# Designing a minibinder for a strand and its neighbouring helices

How can one small protein satisfy both the polar backbone of a β-strand and the oily side chains of nearby helices? That is the problem posed by this site on an ABM domain-containing protein from Dendrothele bispora. The starting binder, 73 residues long, lays its own strand along the target's and rests a helix beside it.

Target sequence: MNLFLTCEFHDQSSSTPSGKLLIVAILGINPGHEDKIHEILKIAKEDANSDKEPKTLTYRTGRSISPTGQPQSEFVVIEEYADAKVGLMEHAAGRGSVALLKAREEGAFSSFNLNFYDEF

Starting binder: SDEDLEVEVKLVVYFSDDGVRLDLNVEDDDGNSLSETFEAEYTEENNNPLQLLYELAQKAAIAVYEFIEEIEQ

In silico complex, binder last:
């Protein structure tokens, strides 16, 4: 199956000064959902680093660790888009992002924080 | 059911002082189509147009995936 996406934007007031976009997503995971979210983020990362998302420049995932190095229930996603609107929208429409929304509706997250930055 | 199915997705985004609107138009190569509008208004808790765009894009993507599931039956 082949998907062809085109995007058109009206009104340019919603942009970053650089034109790029940095996002830090900090995701608190409810007990029992960690493996599912890990697999969803693995898929999102594979797509983000593929030719499917040429405007996604950085997509890195991390898991919190305890003082003794044990995996904990918080994930971080570090994202960079070459185009603050088109790149973001193309990524947000991807299968990984959709799966995260569905998992959120199922109660997988104790917190779901997206933080938006302009690179300087 | 054709693994070479082609689906064209067009997204048109409108930014305004009140929020964000996303118009979705989907067509396949067999004449099936979907047209849908998604809107979100700014609130005190969510006044970032990029976050509204992100949320609307997720909803539009769900609609596209549901459309694909329907036509593959």
């Amino acid at each position: 199956m082949n998907l062809f996406l085109t995007c058109e934007f009206h009104d340019q007031s919603s942009s970053t000064p650089s034109g790029k976009l940095l996002i830090v997503a900090i995701l608190g995971i409810n007990p029992g959902h960690e493996d599912k979210i890990h697999e969803i983020l693995k898929i999102a990362k594979e797509d983000a680093n593929s030719d499917k998302e040429p405007k996604t420049l950085t997509y890195r995932t991390g898991r919190s660790i305890s003082p003794t190095g044990q995996p904990q229930s918080e994930f971080v996603v570090i994202e960079e888009y070459a185009d603050a609107k088109v790149g973001l929208m193309e990524h947000a429409a991807g299968r990984g992002s959709v799966a995260l929304l569905k998992a959120r509706e199922e109660g997988a997250f104790s917190s779901f924080n997206l933080n938006f930055y302009d690179e300087f | 059911s054709d693994e070479d199915l082609e689906v064209e997705v067009k997204l048109v985004v409108y930014f305004s002082d009140d929020g964000v609107r996303l118009d979705l138009n989907v067509e396949d190569d067999d004449g099936n189509s979907l047209s849908e509008t998604f809107e979100a208004e700014y609130t005190e808790e969510n006044n970032n147009p990029l976050q509204l765009l992100y949320e609307l894009a997720q909803k539009a993507a769900i609609a596209v995936y549901e459309f694909i599931e329907e036509i593959e039956q």

Every structure and binding outcome here comes from computation, not experiment. Each variant is compared with the template, the best design up to that point. Changes always refer to binder residues.

## 1. F15→H/L50→Y

F15, on the binder's strand, touches target F9, D11 and K85, while helical L50 touches target L21, L88 and F116. What happens when both become polar aromatics?

Result: Predicted affinity holds steady, and the template stays. Y50 adds a hydrogen bond to the backbone of target S15, while H15 loses the packing of F15. Gain and loss may cancel.

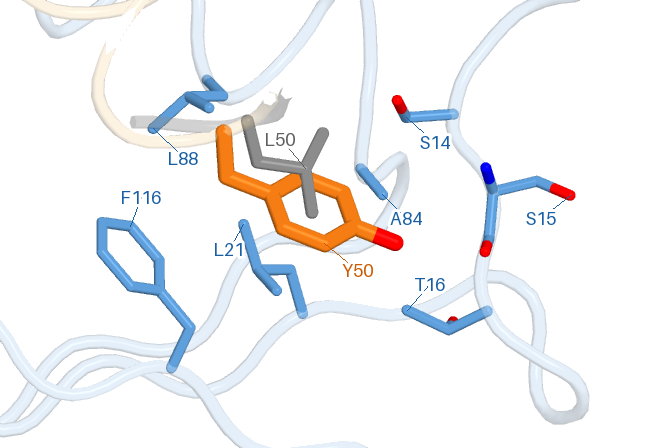
L50→Y near target S15, L21, L88 and F116, with the old side chain gray, the new one orange and target residues blue. In every panel, a dashed line is a polar contact in that particular model; the description keeps to bonds found in a majority of the models.

## 2. E6→S/V12→E

On the strand, E6 rests against target F4, and V12 against target E8. How do a serine and a new acid fare?

Result: The predicted effect is neutral, so neither is kept. S6 makes little contact, and E12 sits near the like charge of target E8. These side chains probably matter little.

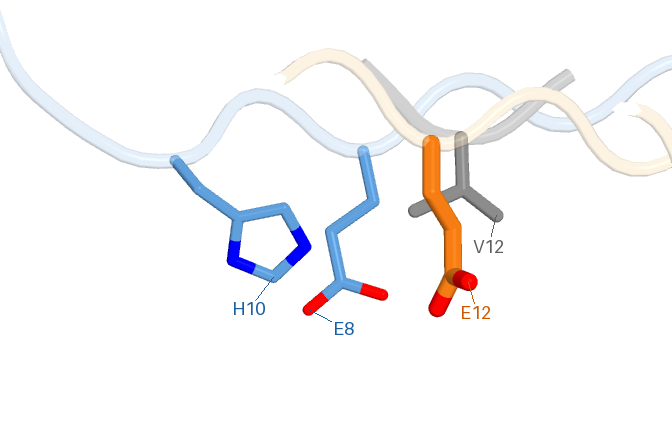
V12→E beside target E8 and H10.

## 3. V7→Y/I62→A

V7 pairs with the backbone of target N2 and F4 and touches target L3. Helical I62 meets target L101. What if the first grows and the second shrinks?

Result: The modelled interaction gets stronger, and both changes enter the template. Y7 keeps the pairing and also reaches target M1, while A62 only grazes the target. The ring's extra coverage may help, but the changes cannot be credited separately.

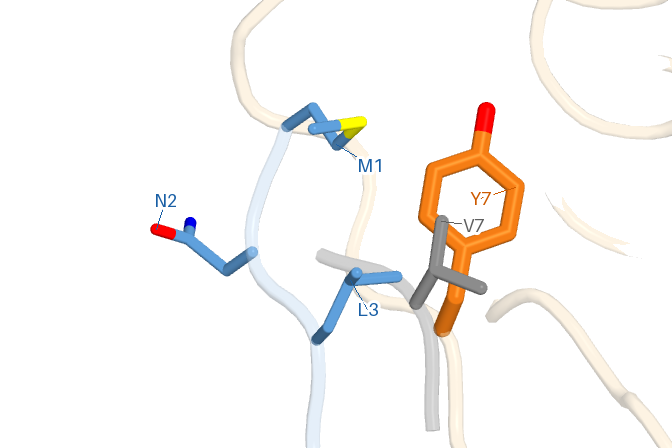
V7→Y with target M1, N2 and L3.

## 4. V13→Y/A57→I

V13 pairs with target E8 and H10 and touches target F9 and M89. Helical A57 also meets that methionine. How does the site respond to larger residues at both?

Result: Predicted affinity falls sharply, and the pair is dropped. I57 reaches target A92 and Y13 hydrogen-bonds to target S14, but positions 13 and 15 lose their backbone pairing. Crowding may pry the strand's end away.

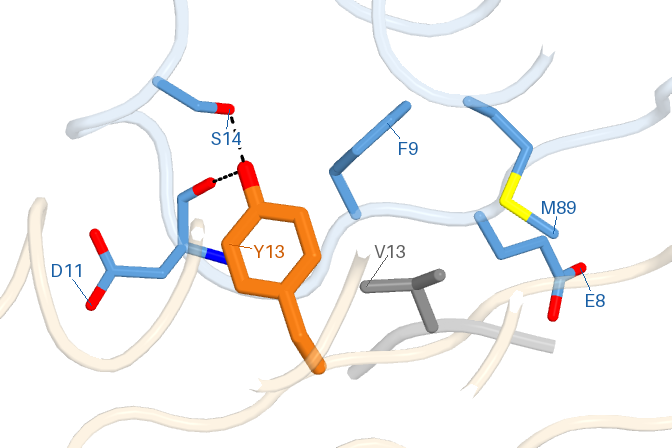
V13→Y near target E8, F9, S14 and M89.

## 5. L5→N/V13→K

The binder's loop residue L5 pairs with target N2, and V13 lies against target F9 and M89. What do polar replacements do?

Result: By the model, this variant is far less likely to bind, and it is discarded. No reliable bound arrangement emerges. Burying lysine's charge among oily residues is a plausible cause, though N5 may contribute.

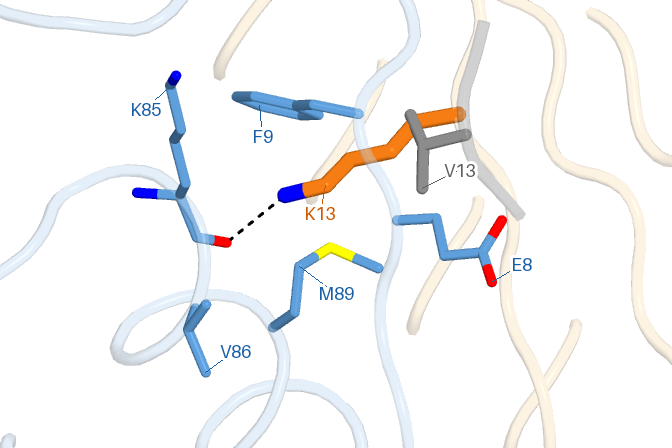
V13→K near target F9, K85 and M89.

## 6. V12→I

V12 touches target E8 from the binder's strand. Does one more carbon matter?

Result: The modelled interaction is about as strong as before, and valine stays. I12 also reaches target H10, but packing on these polar residues apparently earns little.

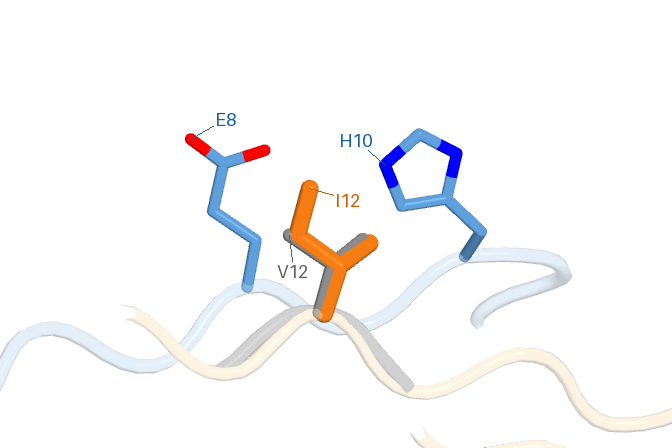
V12→I beside target E8 and H10.

## 7. V9→I/A57→W

V9 pairs with target F4 and T6 and touches target L5, while A57 faces target M89. What follows from more hydrophobic bulk?

Result: The predicted effect is strongly negative, so the template stands. I9 adds target L3, and W57 spreads over target L5, M89, A92 and A93. Yet binder F15 loses its backbone pairing and its contact with target K85. As in variant 4, a large residue at 57 may wedge the partners apart.

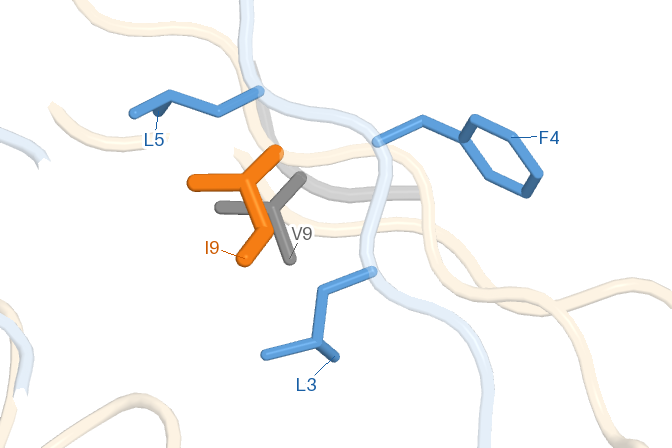
V9→I with target L3, F4 and L5.

## 8. K10→R/Q58→M

K10, on the strand, forms a salt bridge with target E8. Helical Q58 hydrogen-bonds to target S97 and touches target A92 and L101. How do arginine and methionine compare?

Result: The modelled interaction gets weaker, and neither change is kept. R10 misses the salt bridge, and M58 packs in place without the hydrogen bonds. Either polar loss could be responsible.

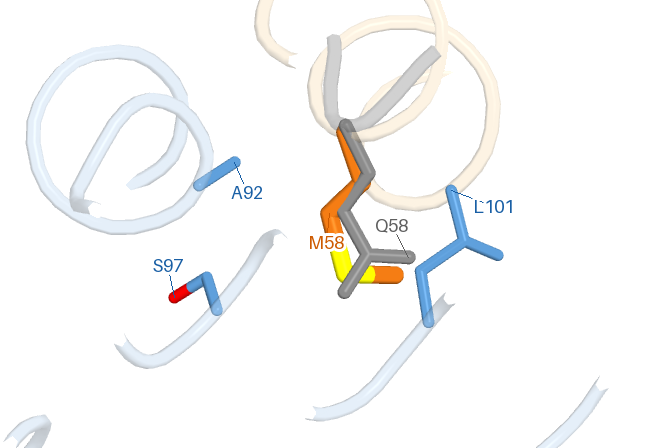
Q58→M among target A92, S97 and L101.

## 9. A61→M

A61, on the binder's helix, touches only target A93. What does a long, flexible, nonpolar side chain do here?

Result: Predicted affinity rises, and M61 joins the template. It keeps target A93 and reaches target L3, probably filling a hydrophobic gap between the target's helix and strand.

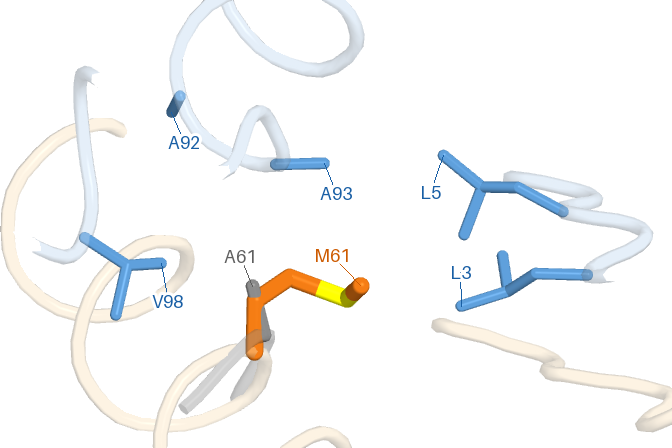
A61→M near target L3, L5, A93 and V98.

## 10. L11→V/L53→F

Strand residue L11 touches target L5, C7 and M89, while helical L53 touches target F9, K85 and M89. What if bulk shifts from strand to helix?

Result: The binder is more likely to bind, by the model, and both changes are carried forward. V11 keeps its backbone pairing and target M89, while F53 adds target L88. The smaller valine may make room for the ring, though neither was tried alone.

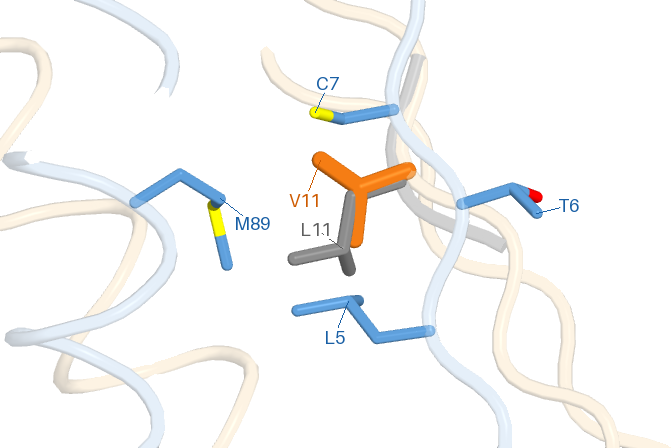
L11→V with target L5, T6, C7 and M89.

## 11. F53→Q/M61→Y

F53 sits among target F9, K85, L88 and M89, and M61 now touches target M89 and A93. How do hydrogen-bonding side chains fare in these spots?

Result: Predicted affinity falls, and the template is retained. Q53 bonds to target S14 but keeps only M89 of its former partners, while Y61 trades target M89 for A92. The new bond probably cannot repay the lost packing.

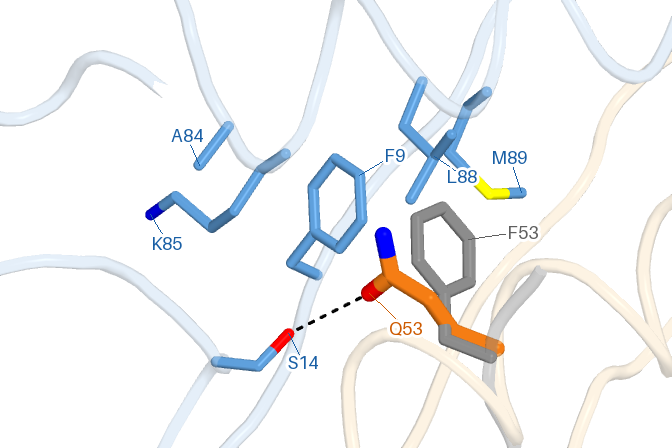
F53→Q near target F9, S14, K85, L88 and M89.

## 12. V12→L

V12 still lies against target E8. Does leucine, which branches farther from the backbone, behave differently?

Result: The predicted effect is negligible, and valine remains. L12 shifts to target H10, and binder K10 loses its salt bridge, suggesting that the bridge is dispensable.

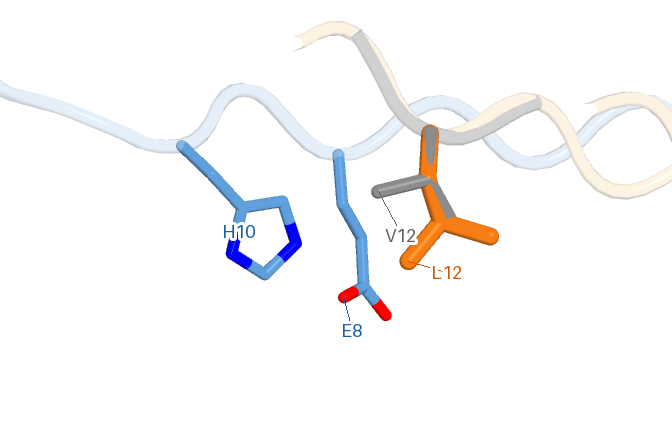
V12→L beside target E8 and H10.

## 13. K59→P/Y65→F

On the helix, K59 grazes target L101. Y65 touches target L3, R95 and V98 and hydrogen-bonds to the backbone of target A93. What do proline and phenylalanine bring?

Result: The modelled interaction weakens, and both are set aside. P59 packs against target L101, but proline tends to disrupt helices. F65 still packs but lacks the hydroxyl for the hydrogen bond. Either could explain the decline.

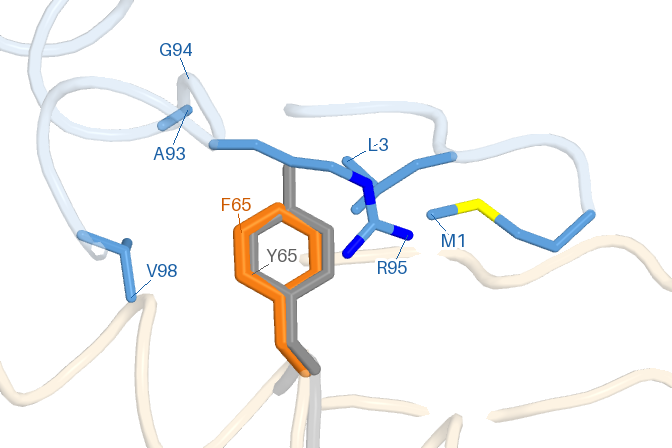
Y65→F near target M1, A93, R95 and V98.

## 14. E3→D/Y54→L

Loop residue E3 pairs with target M1. Helical Y54 touches target L88, H91, A92 and L114 and hydrogen-bonds to target S97. What happens when both are shortened?

Result: Predicted affinity is essentially unchanged, as is the template. D3 hardly meets the target, and L54 retains only target L88. The contacts do not explain why these losses cost so little.

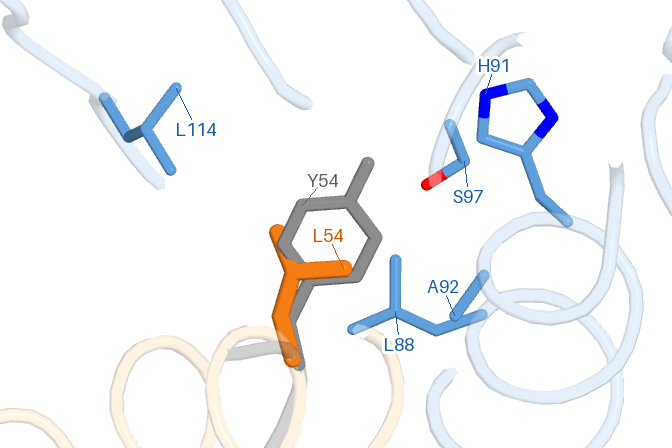
Y54→L among target L88, H91, A92, S97 and L114.

## 15. Y7→V/M61→A

Y7 covers target M1, and M61 touches target M89 and A93. With V11 and F53 in place, what does restoring the starting residues do?

Result: The predicted effect is heavily negative, so Y7 and M61 stay. V7 touches target L3 instead of M1, and A61 keeps only target A93. This fits the earlier gain from M61, though it leaves the share of Y7 unknown.

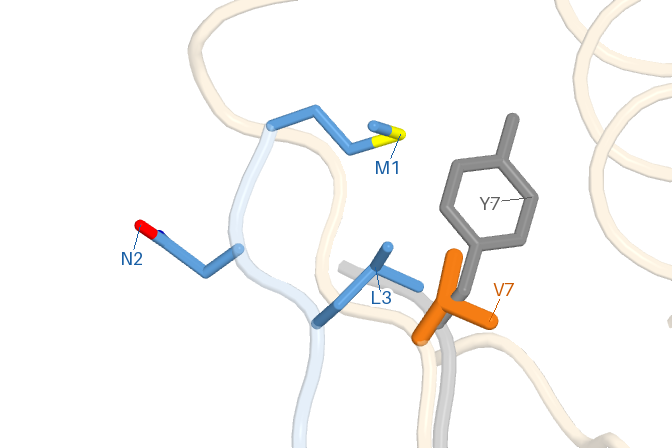
Y7→V with target M1, N2 and L3.

## 16. V11→Y/F53→M

V11 and F53 both meet target M89, with F53 also touching target F9, K85 and L88. Does it matter which position carries the ring?

Result: By the model, this variant is less likely to bind, and it is not adopted. Y11 adds target L5 and C7, and M53 keeps the partners of F53, but binder M61 leaves target M89. The ring at 11 may crowd this cluster.

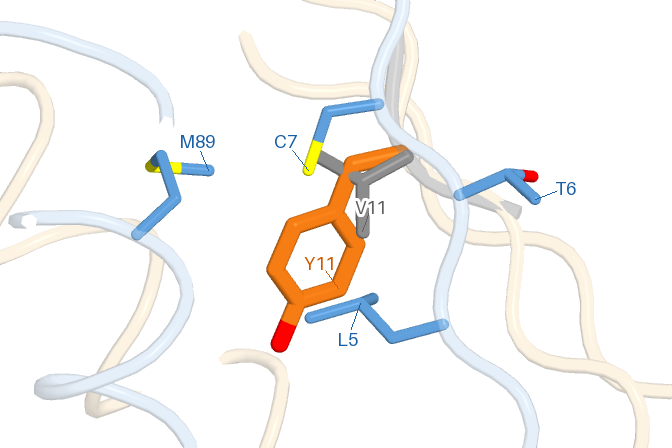
V11→Y with target L5, T6, C7 and M89.

## 17. V9→I/A62→W

V9 touches target L3 and L5, while A62 only skims target V98, L101 and K102. What does enlarging both achieve?

Result: Predicted affinity stays level, and neither is kept. I9 has the same partners as valine, and W62 packs along the target's helix to no evident benefit. That I9 is tolerated here points to W57 as the likelier problem in variant 7.

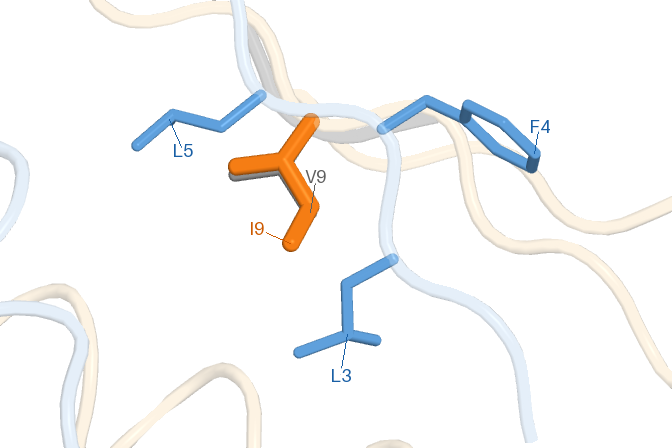
V9→I beside target L3, F4 and L5.

## 18. M61→K

M61 lies against target M89 and A93. Lysine is similarly long and flexible, but charged. How does it compare?

Result: The modelled interaction gets much weaker, and methionine stays. The binder no longer settles into a dependable position, probably because the charge is stranded in a nonpolar hollow.

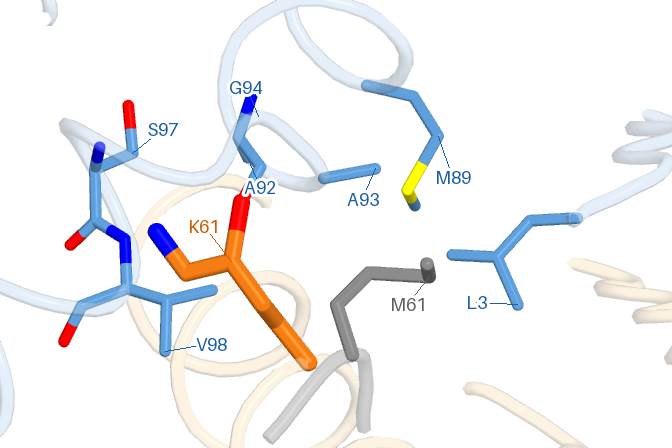
M61→K among target L3, M89, A93 and V98.

## 19. V11→I

V11 pairs with target T6 and E8 and touches target M89. What does a slightly larger β-branched residue do?

Result: The model finds binding about equally likely, so valine remains. I11 keeps the pairing and adds target L5 and C7. Extra contact here seems to bring no benefit.

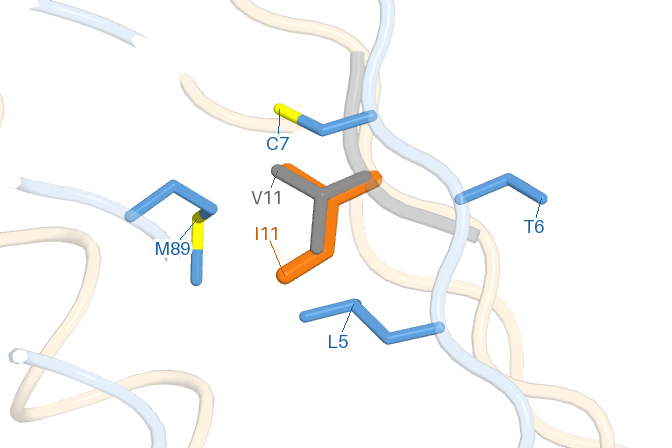
V11→I with target L5, T6, C7 and M89.

## What this target wants

The best design is variant 10, which carries V7→Y/L11→V/L53→F/A61→M/I62→A. Its interface is confidently modelled, and its predicted affinity is far above that of the start.

Final binder: SDEDLEYEVKVVVYFSDDGVRLDLNVEDDDGNSLSETFEAEYTEENNNPLQLFYELAQKAMAAVYEFIEEIEQ

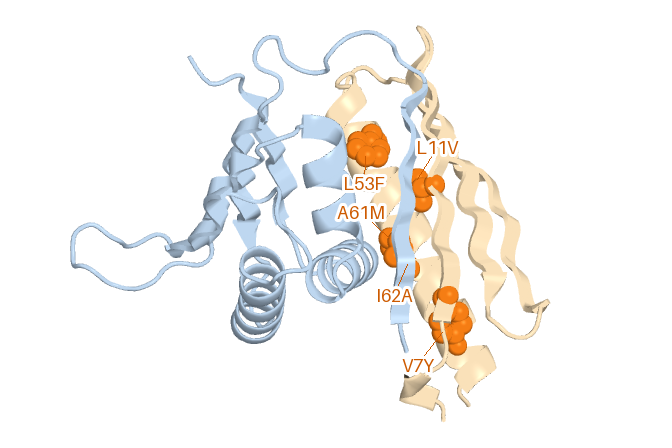
The final complex, with the target pale blue, the binder pale orange and side chains that differ from the start as orange spheres.

The predictions favor a binder strand that pairs with the target's backbone through positions 7, 9, 11 and 13. Tyrosine fits at 7, valine or isoleucine at 9 and 11, and valine at 13.

On the binder's helix, the clearest preference is for flexible, nonpolar methionine at 61. The model also favors phenylalanine at 53 and small alanine at 57, both against target M89. Hydrogen-bonding Q58 and Y65 appear worth keeping, though they were changed only in pairs. Positions 12, 54 and 62 seem more forgiving.

The predictions argue against lysine at 61 and, less certainly, against charge at 13, bulk at 11, 13 or 57, glutamine at 53 and proline in the helix. Added contacts seem to help only when they fill space without disturbing the paired strands.